The target is a DUF2313 domain-containing protein from Enterococcus, and the sequence used here may be just one of its domains. The site is a largely helical surface that mixes nonpolar and charged side chains, bordered by strands bearing aromatic residues.

Target sequence: MNQIYLDLVLSAIFEQFHSEQDFYQAYLGISQNQWQQWKDGQNNLSPEANQKVKNLFSDYEWMLSQKVIRQTLLFPEKRRIAVAEYREMKTIVAQRWIASGLAQVEMIPFKNKNEEENSDFINLRVTIDYDAWGYSDILTFRLPAHVQNQIASSHTQTALLDWVNENLTETYTSLDD

Starting design, a 77-residue minibinder: PRRRRRRRDDEGLSDEDRRILPRIPAYVHFFRDYLEASGDEEGMAEFERLLEEFEEKADDMPPAEFLEELEEALLAI

Co-folded model of the target and the binder:
């Protein structure tokens, strides 16, 4: 088990599930012992469970996670900042997508993958559409619900874009400090 | 005379090839985003050099093999 991959997976679980136990028990359908063995590198998940772990990431988030992991193999000193670098790069990419004019932003109610609502959080979703290739990419950020108070009362797309450009990186990357 | 390129390009795509072909521009888009966002000027120069190299290879290999080689080269930047 690559430790950086595990750290990225655990970070994604904390953003999308009520708890780590909710993920492995309710979503994967495996025991704590099987989950711990996988985390310790002592066992492999089934192909179906591995796919569900990969599904914690959008396709774009997956590519970013893999590049961050590769950077820690090329430059071992990056291991201690890998999760932070992944999270920061997500915000920077989202802001660049918005600047391209091809992206849309929305705030949506936070529901974990088991569809339990949590009023302490909200999701910000940035979607980019590539007209020439017929696909889109998605970046998703869990934010404190009070962020909605920082956005102009109109809650227009312009207000969301302004908020993202001015505040996303600091807000999102400071949540784990 | 070898006409295989036009017939292969127009007719020879498997279902797997159709699924893989969109992944190529997705990887290129991602790595350009990544290198620009990181401010890696040396990496960006290498990226552009690799794109030129792989553009020349594109007609010489199946899409799955091309994607695999491209991904590994880009990950090494």
């Amino acid at each position: 088990m690559n430790q950086i991959y595990l750290d990225l997976v655990l970070s994604a679980i904390f953003e999308q599930f009520h708890s780590e136990q909710d993920f492995y028990q309710a979503y994967l359908g495996i025991s704590q012992n099987q989950w711990q063995q996988w985390k310790d590198g002592q066992n492999n998940l089934s192909p179906e469970a591995n796919q569900k772990v990969k599904n914690l990431f959008s396709d774009y988030e997956w590519m970013l996670s893999q590049k961050v992991i590769r950077q820690t193999l090329l430059f071992p000193e990056k291991r201690r900042i890998a999760v932070a670098e992944y999270r920061e790069m997500k915000t920077i990419v989202a802001q660049r997508w918005i600047a391209s004019g091809l992206a849309q932003v929305e705030m949506i109610p936070f529901k974990n993958k088991n569809e339990e609502e949590n009023s302490d959080f909200i999701n910000l979703r940035v979607t980019i559409d590539y007209d020439a290739w017929g696909y889109s990419d998605i970046l998703t950020f869990r934010l404190p619900a009070h962020v909605q108070n920082q956005i102009a009362s109109s809650h227009t797309q312009t207000a969301l874009l302004d908020w993202v450009n001015e505040n996303l990186t600091e807000t999102y990357t400071s949540l784990d400090d | 005379p070898r006409r295989r390129r036009r017939r292969r390009d127009d007719e020879g795509l498997s279902d797997e090839d159709r699924r893989i072909l969109p992944r190529i521009p997705a990887y290129v888009h991602f790595f350009r985003d990544y290198l620009e966002a990181s401010g890696d000027e040396e990496g960006m120069a290498e990226f552009e050099r690799l794109l030129e190299e792989f553009e020349e290879k594109a007609d010489d290999m199946p899409p799955a093999e091309f994607l695999e080689e491209l991904e590994e080269a880009l990950l090494a930047i």

All structures and binding outcomes here are computed, and none has been tested by experiment.

The binder's first helix supplies most of the starting interface. Its Pro25, Ala26 and His29 rest on the target's Trp133, Tyr135 and Tyr130, respectively, while its Phe30 and Tyr34 lie against the target's Leu64 and Lys67. The binder's third helix reaches the target's Lys67 and Arg70. Each mutant is made from, and compared with, the baseline, meaning the best design so far. Substitutions always refer to the binder.

According to the prediction, the D33F+A37G mutant binds far worse than the baseline. In the first helix, Asp33 originally hydrogen-bonds to the target's Tyr60 and Trp97, and Ala37 touches its Ile92. Phenylalanine cannot make those bonds, and glycine gives up a methyl group and tends to destabilize helices. The mutant has no reliable modelled pose, so neither substitution can be singled out.

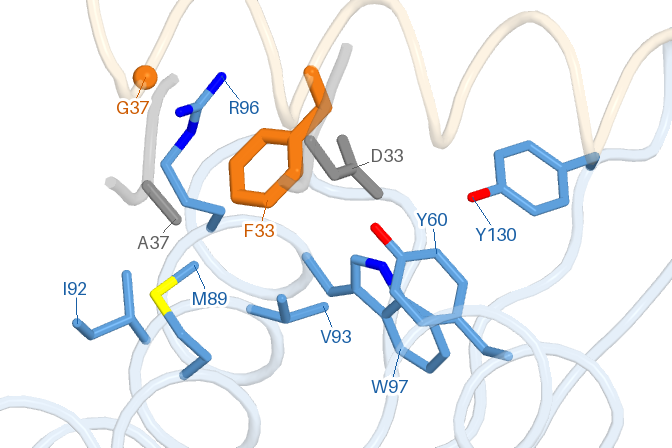
D33F+A37G near the target's Tyr60, Ile92 and Trp97, with old side chains in gray, new ones in orange and target residues in blue. Only one of the repeated predictions is pictured each time, with dashes for its possible hydrogen bonds; the discussion ignores those that don't recur across predictions.

H29I counts as a heavy loser for predicted binding. Isoleucine keeps the histidine's contact with the target's Tyr130 and adds Trp133, while the binder's Asp33 stops packing against the target's Tyr60. A flat, polar ring may suit this aromatic edge better than a branched hydrocarbon, although the contacts hardly explain so large a loss.

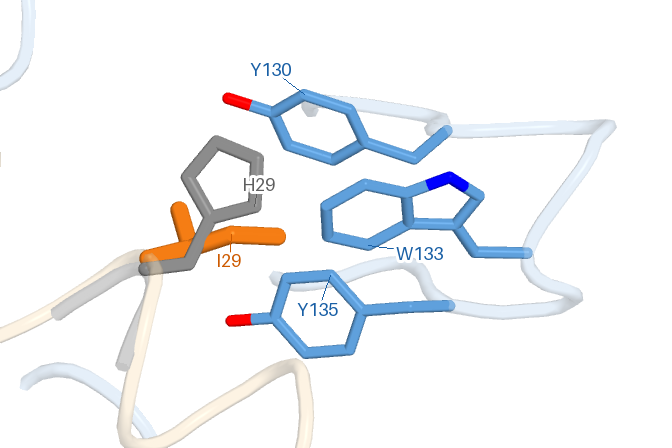
H29I beside the target's Tyr130, Trp133 and Tyr135.

With F30H+E36R, the binder is expected to hold the target much more loosely. Phe30, in the first helix, lies against the target's Tyr60, Met63, Leu64 and Lys67. Histidine keeps only Tyr60 of these, turning toward the target's Asp59 and hydrogen-bonding to its Asp137. Arg36 places a positive charge near the target's Arg96, and the binder's Asp33 loses its hydrogen bond to Tyr60. Either lost nonpolar packing or repulsion could be responsible.

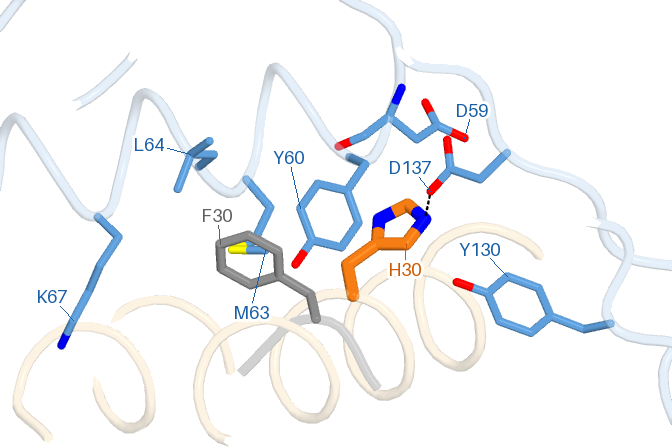
F30H among the target's Asp59, Tyr60, Met63, Leu64, Lys67 and Asp137.

A37I is an affinity-reducing change in the modelled complex. Where alanine touches only the target's Ile92, isoleucine also reaches Met89, Val93 and Arg96, and the binder's Asp33 gains a salt bridge to Arg96. However, packing is lost between Asp33 and the target's Tyr60, and between the binder's Leu75 and the target's Arg70. The bulkier side chain probably disturbs how the binder sits, at a cost that its extra contacts do not repay.

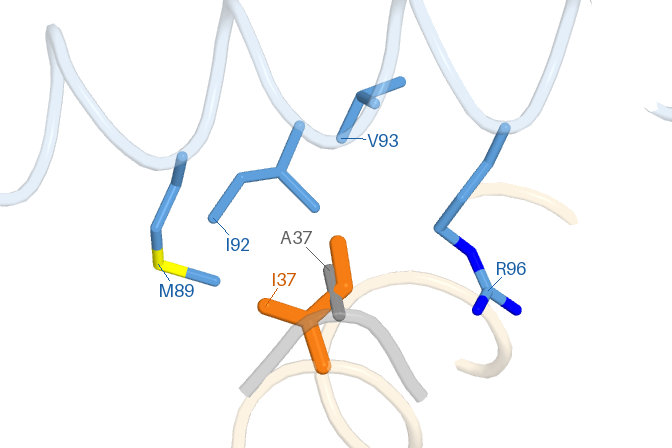
A37I against the target's Met89, Ile92, Val93 and Arg96.

For E36R alone, the model gives severely impaired binding. Glu36 only grazes the target's Arg96, but its charge is complementary. Arginine lies against that same residue and brings like charges together, so repulsion is the likely cause. This substitution could by itself account for the F30H+E36R result, which leaves the cost of F30H unknown.

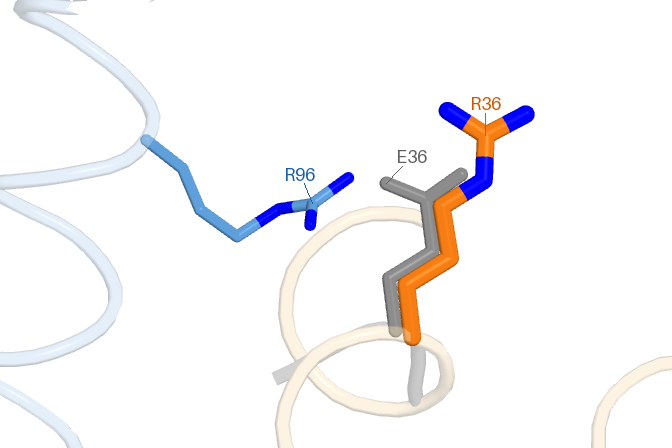
E36R next to the target's Arg96.

Owing to D33A, the complex is predicted to weaken greatly. Alanine scarcely reaches the target's Tyr60, and the hydrogen bonds to Tyr60 and Trp97 disappear. The tyrosine hydroxyl and tryptophan NH are natural donors for a carboxylate. Since both alanine and, in the double mutant, phenylalanine fare badly here, those polar bonds appear central to recognition.

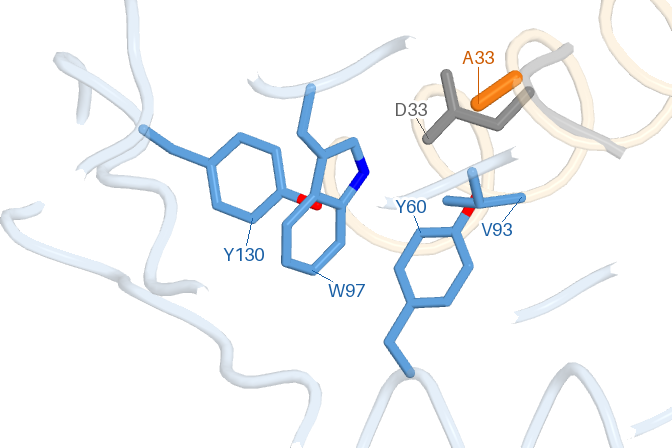
D33A near the target's Tyr60, Val93, Trp97 and Tyr130.

The prediction has the A37D mutant binding far worse than the baseline. Aspartate trades the contact with the target's Ile92 for a salt bridge to Arg96, and the pose shifts. The binder's Tyr34 leaves the target's Leu64 and Met89, and its Asp33 no longer packs against Tyr60. A charge at this nonpolar spot seems to pull the helix out of place. Together with A37I, this suggests that position 37 is best kept small and uncharged.

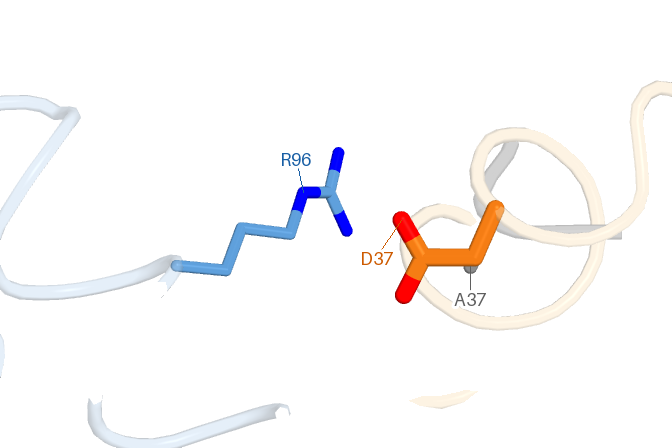
A37D and the target's Arg96, with the old binder laid onto the new pose.

L75W comes out a winner for predicted binding. In the third helix, Leu75 touches the target's Lys67 and Arg70, and its backbone hydrogen-bonds to Lys67. Tryptophan keeps the packing, though not that bond, and extends to the target's Gln66. The binder's Asp33 gains contact with the target's Val93, while its Glu72 loses a salt bridge to Arg70. A broad indole ring suits the long side chains of lysine and arginine, which plausibly outweighs the losses. This mutant becomes the baseline.

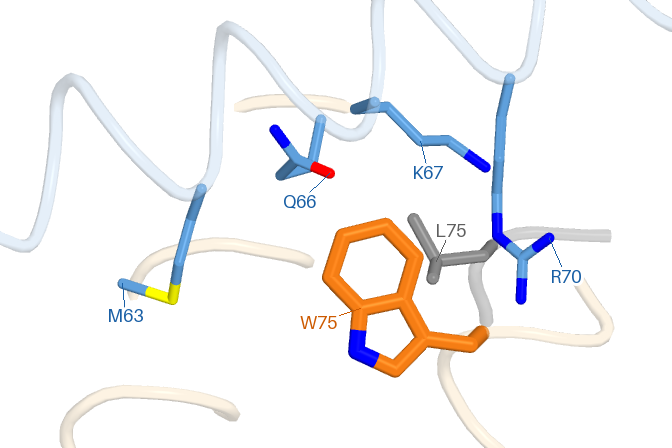
L75W against the target's Met63, Gln66, Lys67 and Arg70.

With Y34L, the modelled binder grips the target much more loosely. Tyr34, in the first helix, spans the target's Leu64, Lys67 and Met89, whereas leucine reaches only Lys67. The binder's neighboring Phe30, Asp33 and Ala37 each lose some packing too. Leucine is apparently too short to bridge the target's helices here.

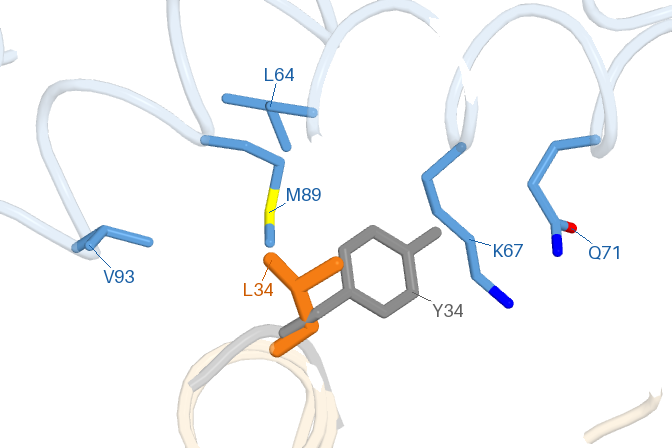
Y34L near the target's Leu64, Lys67 and Met89.

F30L+Y34W is computed to reduce affinity sharply. Leu30 retains the target's Tyr60, Met63 and Leu64 but loses Lys67. Trp34 keeps the tyrosine's partners and adds the target's Val68, Gln71 and Glu85. The smaller residue may underfill its place, or the larger one may crowd its surroundings, and the pair cannot tell us which. Touching more of the target is evidently no guarantee of a better fit.

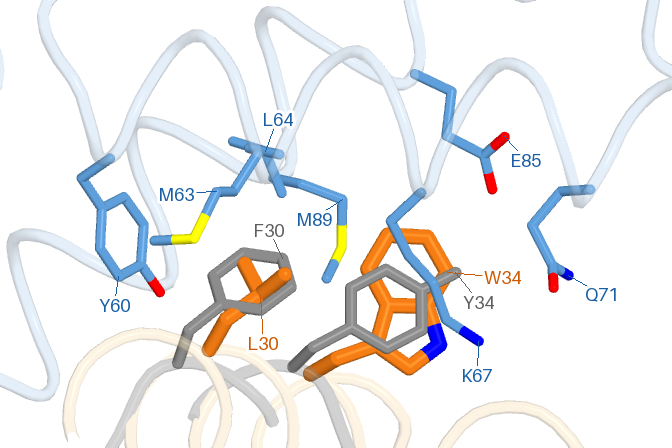
F30L+Y34W among the target's Tyr60, Met63, Leu64, Lys67, Gln71, Glu85 and Met89.

For P25A+A26F, the model gives improved binding. In the first helix, Ala25 preserves the proline's contacts with the target's Trp133 and Tyr135, including a backbone hydrogen bond to Tyr135. Ala26 touches only Tyr135, while Phe26 hydrogen-bonds to it through the backbone and also spreads over the target's Asp59, Tyr60, Met63 and Asp137. Elsewhere, the binder's Pro22 meets Tyr135, its Trp75 meets Met63, and its Asp33 forms a salt bridge with Arg96. The new ring plausibly fills space between the target's helix and strand, though neither substitution is tested alone. Both join L75W in the baseline.

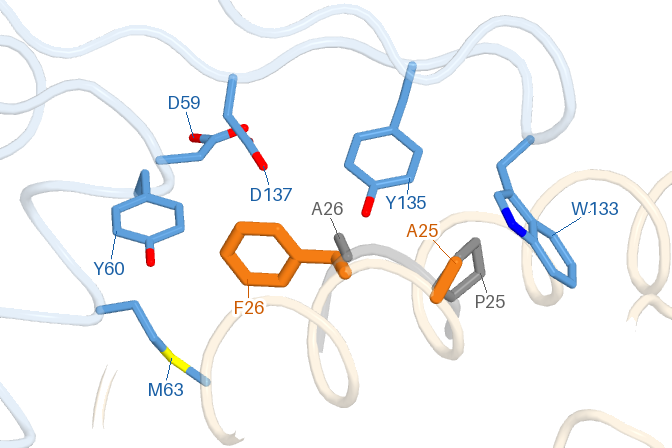
P25A+A26F beside the target's Asp59, Tyr60, Met63, Trp133, Tyr135 and Asp137.

With D60T, the complex is predicted to hold about as well as before. Position 60 lies in the binder's second helix, where neither aspartate nor threonine makes lasting contact with the target. That probably explains the indifference, and the baseline is unchanged.

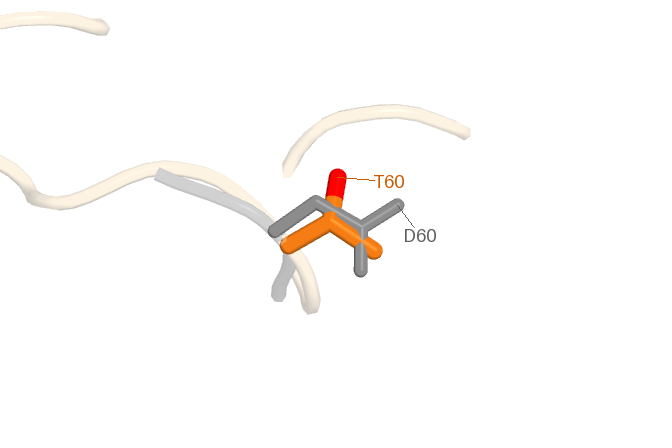
D60T, with no target residue close enough to be drawn.

According to the prediction, the F31I+A76F mutant binds worse than the baseline. Phe31, in the first helix, rests on the target's Lys67, and Ala76, in the third, grazes its Arg70. Neither replacement keeps a steady contact. The binder's Leu74 and Ile77 gain backbone hydrogen bonds to Lys67, but its Trp75 loses the target's Met63 and Gln66, and its Pro22 loses Tyr135. The end of the third helix seems to settle less favorably, and either substitution could be the cause.

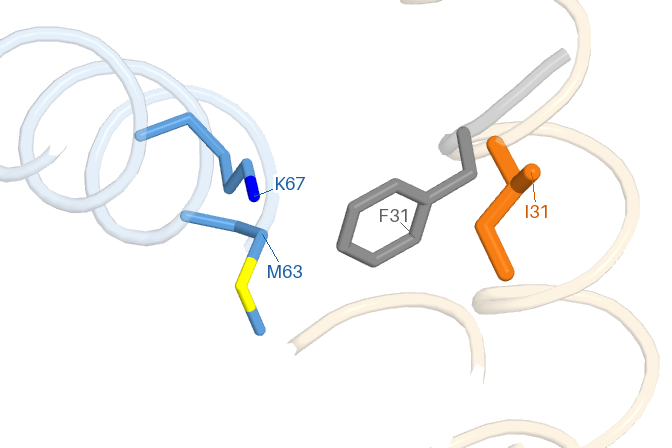
F31I near the target's Met63 and Lys67.

P22D rates as roughly neutral for predicted binding. Pro22, in the first helix, leans on the target's Tyr135, whereas aspartate only brushes Tyr135 and Trp133. The binder's Phe26 and His29 also lose packing against Tyr135. These contacts at the rim appear to contribute little, and the baseline keeps its proline.

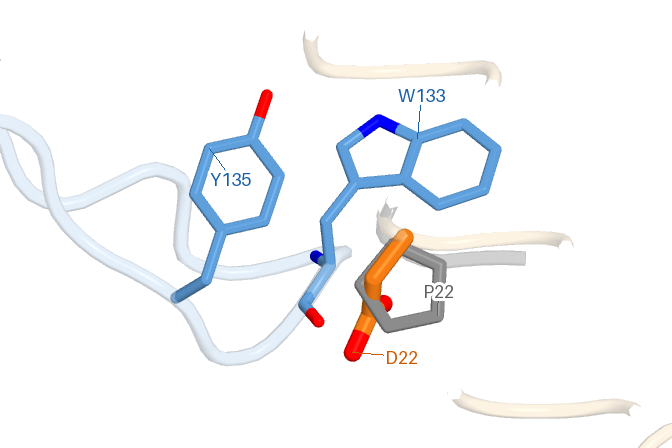
P22D near the target's Trp133 and Tyr135.

With L67A, the binder is expected to hold the target much as the baseline does. Neither leucine nor alanine at this third-helix position steadily touches the target, so the shortening presumably goes unfelt at the interface. It is not carried forward.

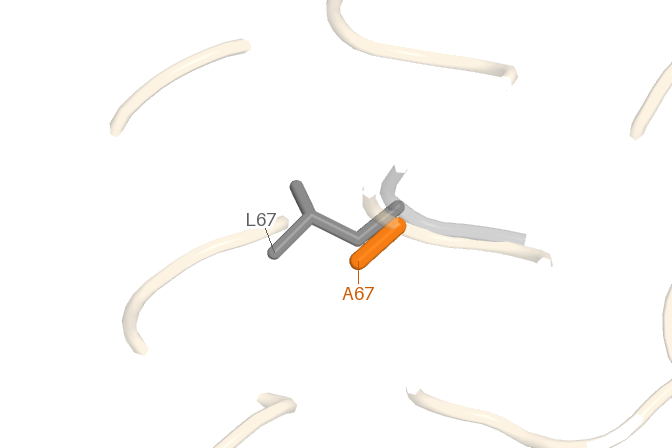
L67A, with no target residue close enough to be drawn.

The best design overall is P25A+A26F+L75W. It has a confidently modelled interface and is predicted to bind far better than the starting design.

Final sequence: PRRRRRRRDDEGLSDEDRRILPRIAFYVHFFRDYLEASGDEEGMAEFERLLEEFEEKADDMPPAEFLEELEEALWAI

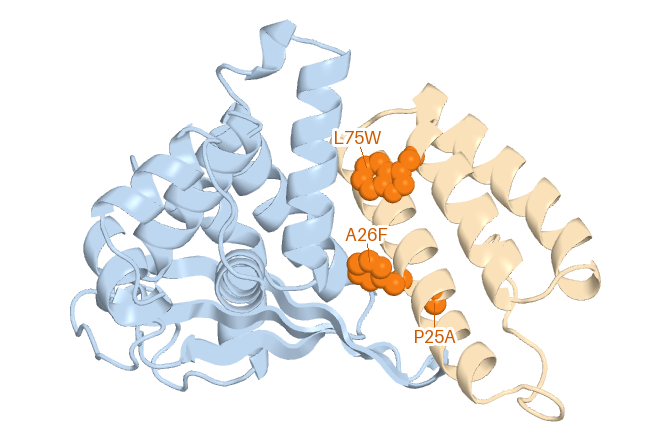
The final complex, with the target in pale blue, the binder in pale orange and the side chains that differ from the start as orange spheres.

Against this target, the predictions favor a first helix that combines aromatic packing with well-placed acids. Phe26, introduced together with Ala25, and Phe30 cover the target's Tyr60 and Met63, while Tyr34 spans its Leu64, Lys67 and Met89. His29 is preferred to isoleucine beside the target's Tyr130 and Tyr135. Asp33 supplies a carboxylate for the target's Tyr60, Trp97 and Arg96, Glu36 complements the same arginine, and a small Ala37 fits against its Met89 and Ile92. In the third helix, the predictions favor a broad aromatic, Trp75, across the target's Met63, Gln66, Lys67 and Arg70.

They disfavor a nonpolar residue at binder position 33, a shorter aliphatic one at 34, a positive charge at 36, and bulk or negative charge at 37. Phe30 and Phe31 are prudent to keep, although they are replaced only in double mutants. Positions 22, 60 and 67 tolerate the substitutions tried, with no predicted gain.